The target was a DNA-binding transcriptional regulator of the LysR family from Streptosporangiaceae.

Target sequence: MDVQQLRYFVAVAEELHFGRAAERLHVTSSPLSRRIRELERELGRELFDRRHHRVELTPFGRTFLEPARDVLARFDALPRLAAPAPQAPPAPPVVRVGATPLAPTDVLDLVLETFEKVSPGAGLPLTLEPSAGLLALMAARKLDIAVVHLPVRDPGLRALALAEYRFAVAMRPGDPLAGRAELTVGDLAGREMLLPSPKVHPLVMNGLREHLRRGGVTRLRELPHNDVVQIAAHVAHSRALALATPGTLRGRVLVESGLVLVPLDDPDLRFRLGVVWPEGAEAHGGPLAEAIAVLRDRALAP

Starting binder sequence: MNIDISDEELREAERQLAELERRILQREAEASAQGDPDLDDPIYYKLLIAHDMVRFFVKMSRRRLRERKAREQ

Folding the sequences together gives this model.
Amino acid sequence: MDVQQLRYFVAVAEELHFGRAAERLHVTSSPLSRRIRELERELGRELFDRRHHRVELTPFGRTFLEPARDVLARFDALPRLAAPAPQAPPAPPVVRVGATPLAPTDVLDLVLETFEKVSPGAGLPLTLEPSAGLLALMAARKLDIAVVHLPVRDPGLRALALAEYRFAVAMRPGDPLAGRAELTVGDLAGREMLLPSPKVHPLVMNGLREHLRRGGVTRLRELPHNDVVQIAAHVAHSRALALATPGTLRGRVLVESGLVLVPLDDPDLRFRLGVVWPEGAEAHGGPLAEAIAVLRDRALAP
Amino acid sequence: MNIDISDEELREAERQLAELERRILQREAEASAQGDPDLDDPIYYKLLIAHDMVRFFVKMSRRRLRERKAREQ
Repeated sequence: MDVQQLRYFVAVAEELHFGRAAERLHVTSSPLSRRIRELERELGRELFDRRHHRVELTPFGRTFLEPARDVLARFDALPRLAAPAPQAPPAPPVVRVGATPLAPTDVLDLVLETFEKVSPGAGLPLTLEPSAGLLALMAARKLDIAVVHLPVRDPGLRALALAEYRFAVAMRPGDPLAGRAELTVGDLAGREMLLPSPKVHPLVMNGLREHLRRGGVTRLRELPHNDVVQIAAHVAHSRALALATPGTLRGRVLVESGLVLVPLDDPDLRFRLGVVWPEGAEAHGGPLAEAIAVLRDRALAP
Repeated sequence: MNIDISDEELREAERQLAELERRILQREAEASAQGDPDLDDPIYYKLLIAHDMVRFFVKMSRRRLRERKAREQ
């Protein structure tokens, strides 16, 4: 078994087509197919099912794919250990950062501050997506680290919880609830509640709606759009309440519109933010490993 | 007048931050008027990215200025 056989396997597994894999590898199909058959014979197991004019991974082939990728990644890293000192200024390191725009920014800021400290001048290209989209980009190896809602149940990812938040309820200043230090879900019973679009984070928003309904909040109005100025105007001129997240641009707009935000203190409505990164990525050292070590000192206890 | 380039850059970044926030809210209002609840539009996401990066730059620049003044005391 050799590295070229693993490269050929991975190329065919990604293309599911010997011809396209051969084109990608700049080889002809015959040597490609032969090298893969040699690998299969050496393993004693088939990696591909070639029946019915189709190429598919076998169950063993699916199991073999990620370990093969990991071996190739580590092999390809070895020449960098022998690289001479650059004669031109070295290129700054690049760390691809993802973040959800749907949460307070203090965790993202902590992550960016940490990278500025451990790797001054590093490129930190930022991608903003809802947490589910960021996890998909991590799986596609398009991000190095991402700020997401927790928990995350992907065994290929490592995570650190860095902050925990409460939702708040936005209301007009004259509302009977505006003088409270905090609210329970029961305090909201019988009131109309404006909610963000469920497409923002379907799992979180559906759980929130269900919890509110169980607590007696049955007049839930889901706005078809996320115009916070329009939401603020509606709340200011009615007895409706709106769900808010303090520490966001939207939360600031609600307050600047003259609304009062009162924390919602319910253990089932708290949410966590943290960072996720691929398991094993720390083993490469460098800025990511250093940053994770710093962030671990800031992690929330379970 | 030869102001510290960081000071001038900070003031410009603060103006840019306010403008980005205005543009984000305008884009959200336009999408609401068109019945687009998700704002799944490349311009909107570019504004969000720019906003986060400029906001972070402003935060770090303010912190560095406070730290410099503390050391000069």

All structures and outcomes described here were computed, and no affinity was measured.

The first variant carried p.Phe56Tyr in binder helix 2, and predicted binding was reduced. Phenylalanine had rested against target Asp109, Leu112, Glu113 and Glu116. Tyrosine added only a hydroxyl, but the variant could not be placed reliably on the target, so the cause remained unclear.

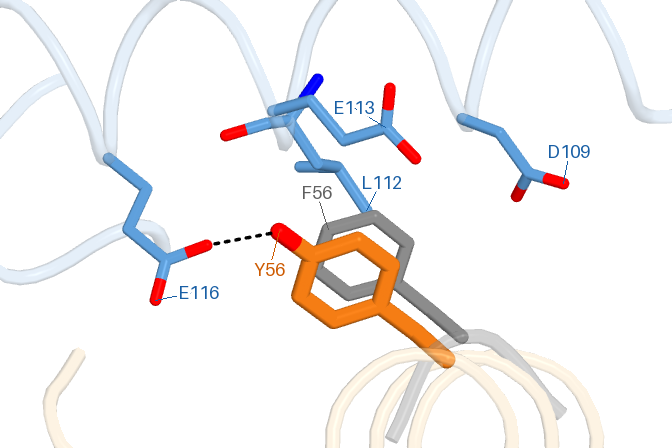
The p.Phe56Tyr site, with the old side chain in gray, the new one in orange, and target Asp109, Leu112, Glu113 and Glu116 in blue. Each close-up shows one of several predicted models, with close polar atoms joined by dashes; the discussion ignores those that don't recur across predictions.

With p.Ile49Glu, also in helix 2, predicted binding was greatly improved. Isoleucine had touched only target Leu128. Glutamate lay along the target strand from Leu126 to Leu128 and hydrogen-bonded to the Leu128 backbone, while binder Tyr45 gained contact with target Pro130. A carboxylate can accept a hydrogen bond from an exposed backbone amide, which a hydrocarbon cannot, and this probably helped anchor the helix. The variant became the parent sequence, the base for subsequent mutations and comparisons.

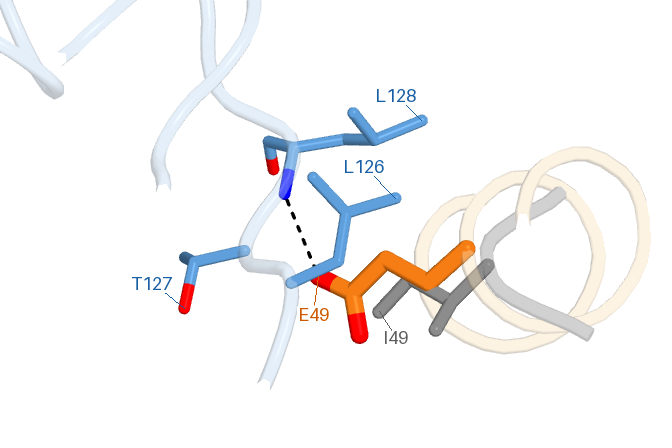
The p.Ile49Glu mutation beside target Leu126, Thr127 and Leu128.

Introducing p.Asp52Pro into helix 2 greatly reduced predicted binding. Proline kept aspartate's contact with target Leu108 and added Leu126, but the binder shifted, and its Tyr45 left target Pro101, Leu128 and Pro130. Proline lacks the amide hydrogen needed within a helix, so distortion was a likely cause.

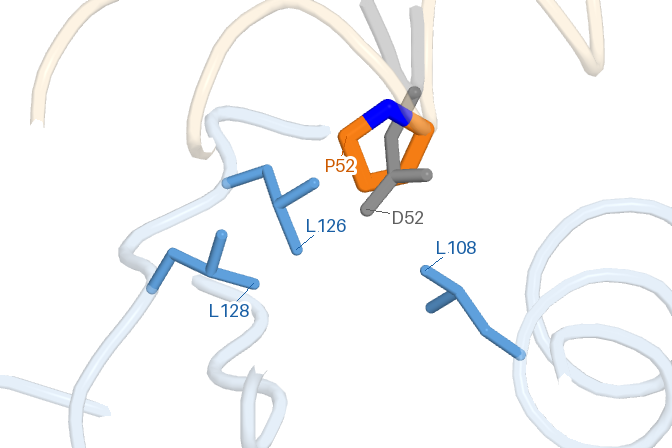
The p.Asp52Pro mutation near target Leu108, Leu126 and Leu128, with the old binder overlaid on the new pose.

The mutation p.Asp36Arg, in the loop between the binder's helices, improved predicted binding. Aspartate had only grazed target Pro224 and His225, and arginine merely brushed His225. The gains lay elsewhere: binder Asp38 formed hydrogen bonds to target Asn226, and binder Glu28 settled against that residue, although binder Ser32 lost its hydrogen bond to target His225. The benefit was therefore probably indirect. This variant became the parent sequence.

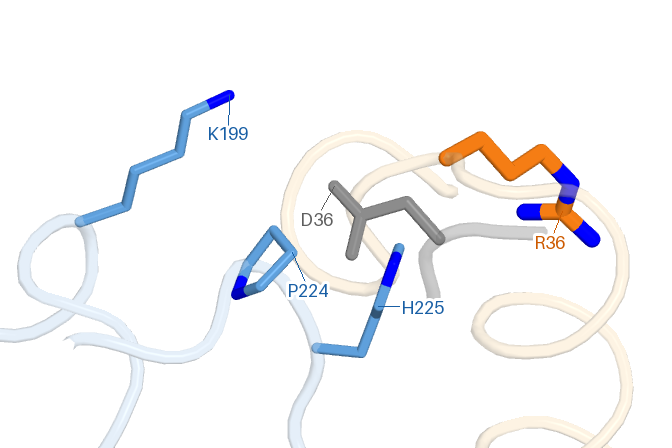
The p.Asp36Arg mutation with target Lys199, Pro224 and His225.

A variant combining p.Gln16Leu, p.Asp38Leu and p.Phe56Arg showed greatly reduced predicted binding. Binder position 16, in helix 1, made no lasting target contact in either form. Leucine at 38 could not reproduce aspartate's hydrogen bonds to target Asn226, and arginine at 56 kept only target Leu112 among the ring's former partners. The binder also shifted. Either loss could have mattered, but their effects were not separated.

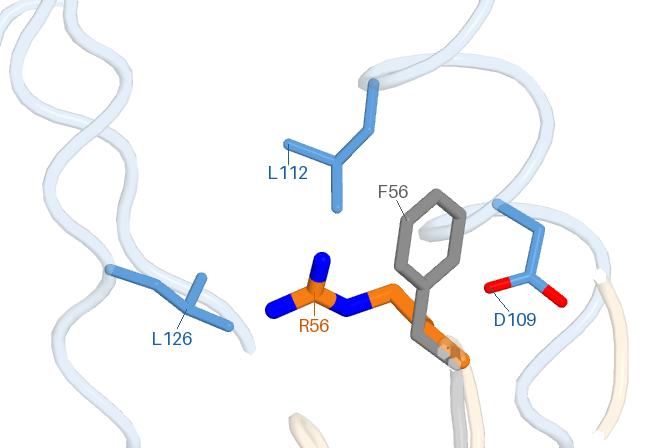
The p.Phe56Arg mutation near target Asp109, Leu112 and Leu126, with the old binder overlaid on the new pose.

Together, p.Ile3Phe, p.Pro37His and p.Asp38Asn improved predicted binding. Near the binder's N terminus, phenylalanine reached target Glu116, whereas isoleucine had lacked a stable partner. Proline at 37 had skimmed target Pro224, while histidine hydrogen-bonded to target Ser197 and leaned on Lys199. Asparagine at 38 preserved the hydrogen bonds to target Asn226 without a negative charge. No single mutation could be credited, and all three entered the parent sequence.

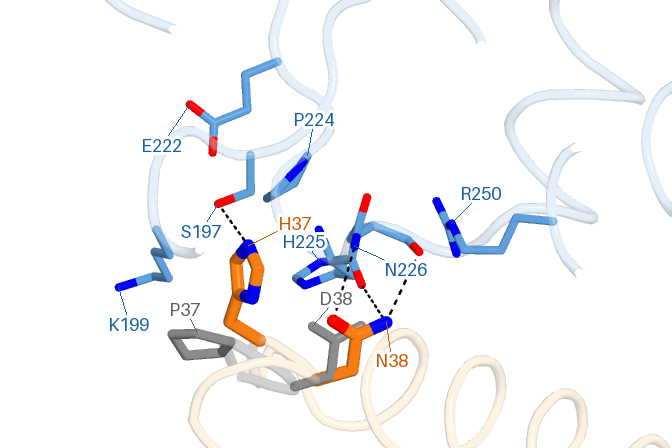
The p.Asp38Asn and p.Pro37His mutations among target residues including Ser197, Lys199, Pro224 and Asn226.

When p.Leu39Arg, p.Leu48Ala and p.Arg55Tyr were combined, predicted binding was greatly reduced. In the parent sequence, Leu39 had touched target Leu102, Lys199 and Val200, and binder Leu48 had met target Leu102 and Leu128. Binder Arg55 had lain against target Thr105 and formed a salt bridge with Asp109. No dependable model of the new complex emerged, so lost hydrophobic packing and charge pairing were only plausible explanations.

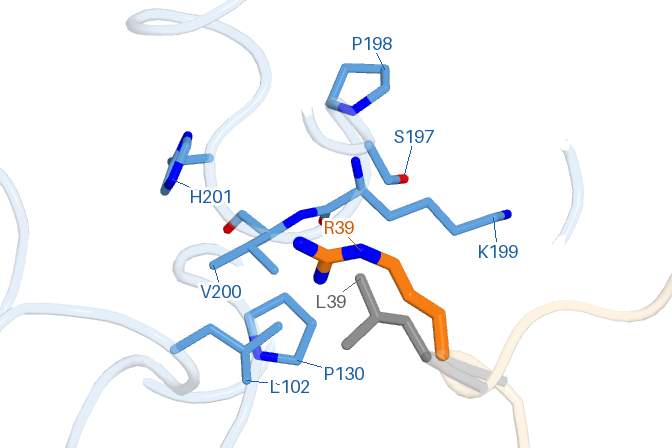
The p.Leu39Arg mutation near target Leu102, Lys199 and Val200, with the variant overlaid on the parent's pose.

The loop mutation p.Leu39Ile left predicted binding essentially unchanged. Isoleucine retained target Lys199 and Val200 and exchanged Leu102 for Pro130. Binder Tyr44 gained a hydrogen bond to target Asn226, while binder His37 lost its contacts. These changes may have balanced out, and the parent sequence was kept.

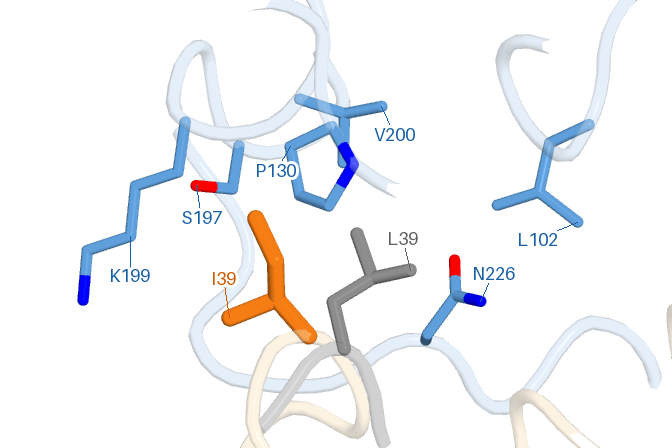
The p.Leu39Ile mutation with target Leu102, Pro130, Lys199 and Val200.

After p.Arg36Thr, predicted binding was about the same. Arginine's backbone had hydrogen-bonded to target His225, whereas threonine only grazed target Pro224. Arginine thus seemed dispensable, and the earlier gain at this position may have come from removing aspartate. The parent sequence retained Arg36.

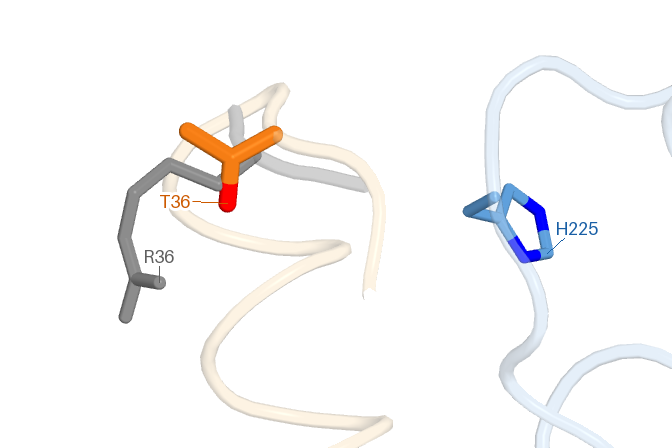
The p.Arg36Thr mutation beside target His225.

The variant with p.Leu39Met showed no appreciable change in predicted binding and was not carried forward. Methionine gave up target Leu102 but still met Lys199 and Val200. Together with the isoleucine result, this suggested that the site accepted nonpolar side chains of several shapes.

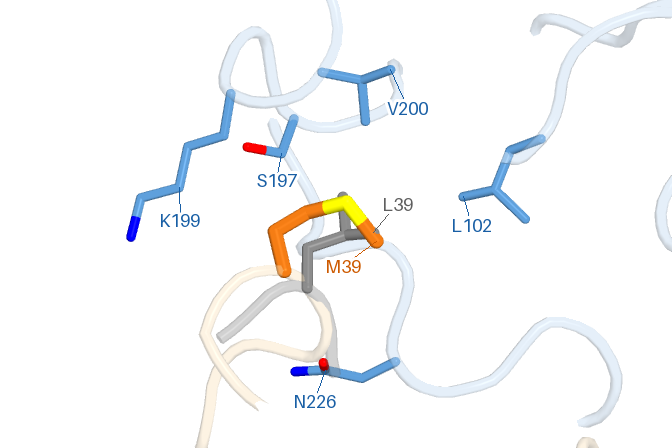
The p.Leu39Met mutation near target Leu102, Lys199 and Val200.

Combining p.His37Leu, p.Tyr45Trp and p.Phe56Tyr reduced predicted binding. Leucine touched target Ser197, Lys199, His225 and Asn226 but lacked histidine's hydrogen bond to Ser197. Tryptophan at 45, in helix 2, kept the same partners. Tyrosine at 56 added hydrogen bonds to target Glu116 and the Glu113 backbone, yet this mutation had been unfavorable alone in the starting sequence and may have contributed again. New hydrogen bonds need not repay the cost of taking polar groups out of water.

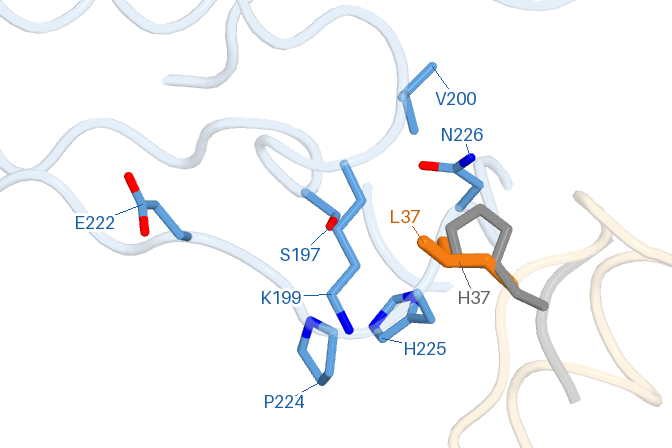
The p.His37Leu mutation among target Ser197, Lys199, His225 and Asn226.

With p.Asn38Phe, predicted binding was reduced. Asparagine had hydrogen-bonded to both the side chain and the backbone of target Asn226. The phenyl ring could do neither and lay against target Arg250 instead, while binder Arg36 lost its backbone bond to target His225. The loop appeared to depend on a small polar group here.

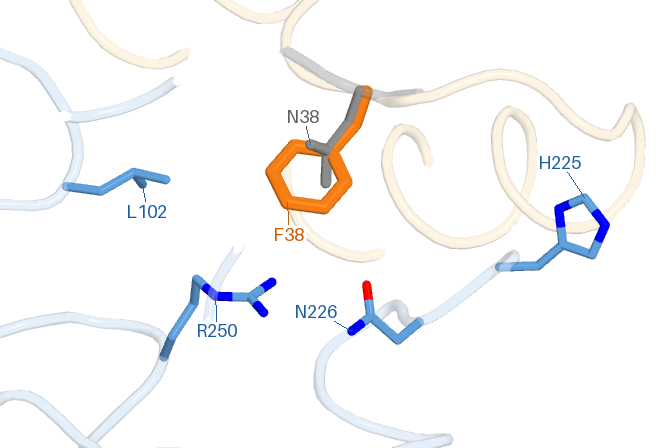
The p.Asn38Phe mutation with target Leu102, His225, Asn226 and Arg250.

In helix 1, p.Ala29Leu left predicted binding effectively unchanged. Both side chains made only glancing contact with target Asp227, so the extra bulk apparently found little to pack against. Alanine was retained.

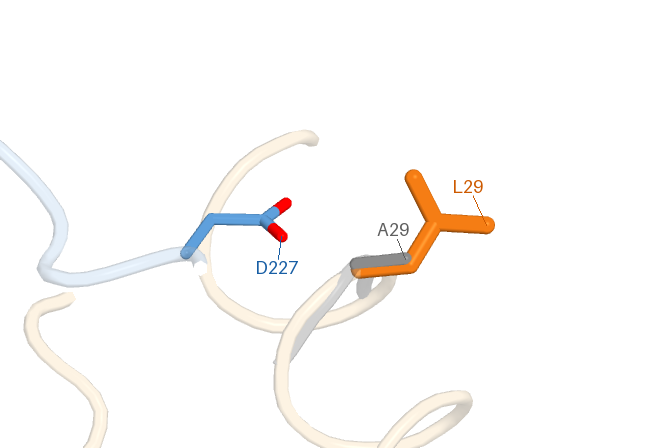
The p.Ala29Leu mutation beside target Asp227.

The combination of p.Phe3Asp, p.Arg36Glu and p.Asp52Glu reduced predicted binding. Binder position 3 lost its contact with target Glu116, and position 36 lost its backbone bond to target His225, although glutamate at 52 reached target Leu126 as well as Leu108. Added negative charge may have been unwelcome near the target's acidic residues, but no mutation was tested alone.

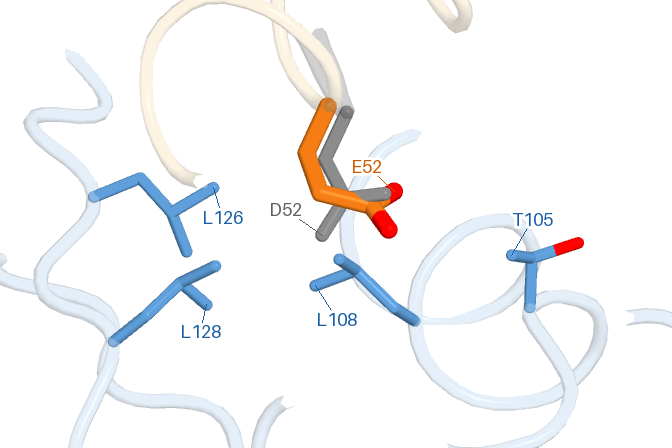
The p.Asp52Glu mutation with target Thr105, Leu108, Leu126 and Leu128.

For the variant carrying p.Ser32Asp, p.Tyr45Trp and p.His51Phe, predicted binding was greatly reduced. Serine, in helix 1, had hydrogen-bonded to target Gln230. Aspartate bonded instead to target His225 and the Asn226 backbone, and brought its charge close to target Asp227. Tryptophan again kept tyrosine's partners, and phenylalanine at 51 pressed on target Leu249, which histidine had scarcely reached. Binder loop residues Arg36, His37 and Leu39 each lost a contact. Repulsion at position 32 was a plausible cause, though the larger aromatic side chains could also have contributed.

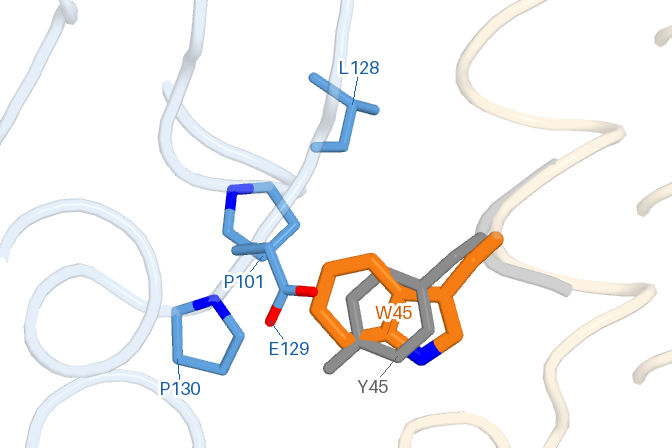
The p.Tyr45Trp mutation against target Pro101, Leu128, Glu129 and Pro130.

The best design overall carried p.Ile3Phe, p.Asp36Arg, p.Pro37His, p.Asp38Asn and p.Ile49Glu. Its predicted binding was greatly improved over the start, and its interface was modelled with confidence.

Final binder sequence: MNFDISDEELREAERQLAELERRILQREAEASAQGRHNLDDPIYYKLLEAHDMVRFFVKMSRRRLRERKAREQ

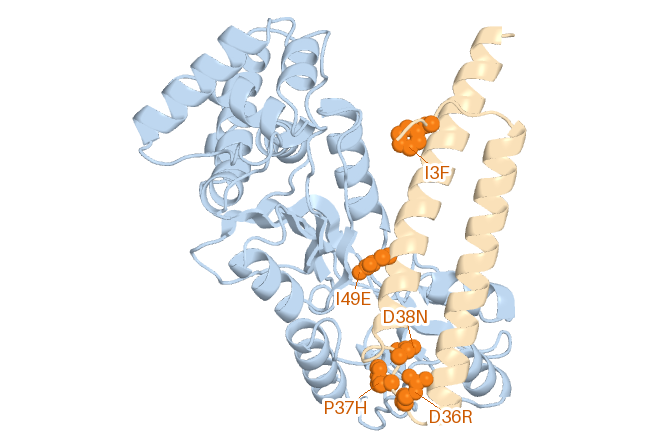
The whole final complex, with the target in pale blue, the binder in pale orange, and side chains that differ from the start as orange spheres.

In binder helix 2, the predictions most clearly favored glutamate at 49, where it could bond to the backbone of target Leu128. They preferred phenylalanine to tyrosine at 56, against the target helix around Leu112. Binder Tyr45 and Leu48 supplied packing, and binder Arg55, Lys59 and Arg63 paired with target Asp109 or Glu113. In helix 1, binder Glu21 and Glu28 paired with target Arg252 and Arg250, respectively. None of these supporting residues was tested individually.

In the binder's connecting loop, the predictions favored a small hydrogen-bonding side chain at 38 facing target Asn226, and arginine or threonine over aspartate at 36. Leucine, isoleucine and methionine served about equally at 39. Binder Phe3 and His37 were favored as part of a group. The changes to avoid were proline at 52 within helix 2, a bulky nonpolar ring at 38 and, on the weaker evidence of combined mutations, new negative charge near target Glu116 or Asp227.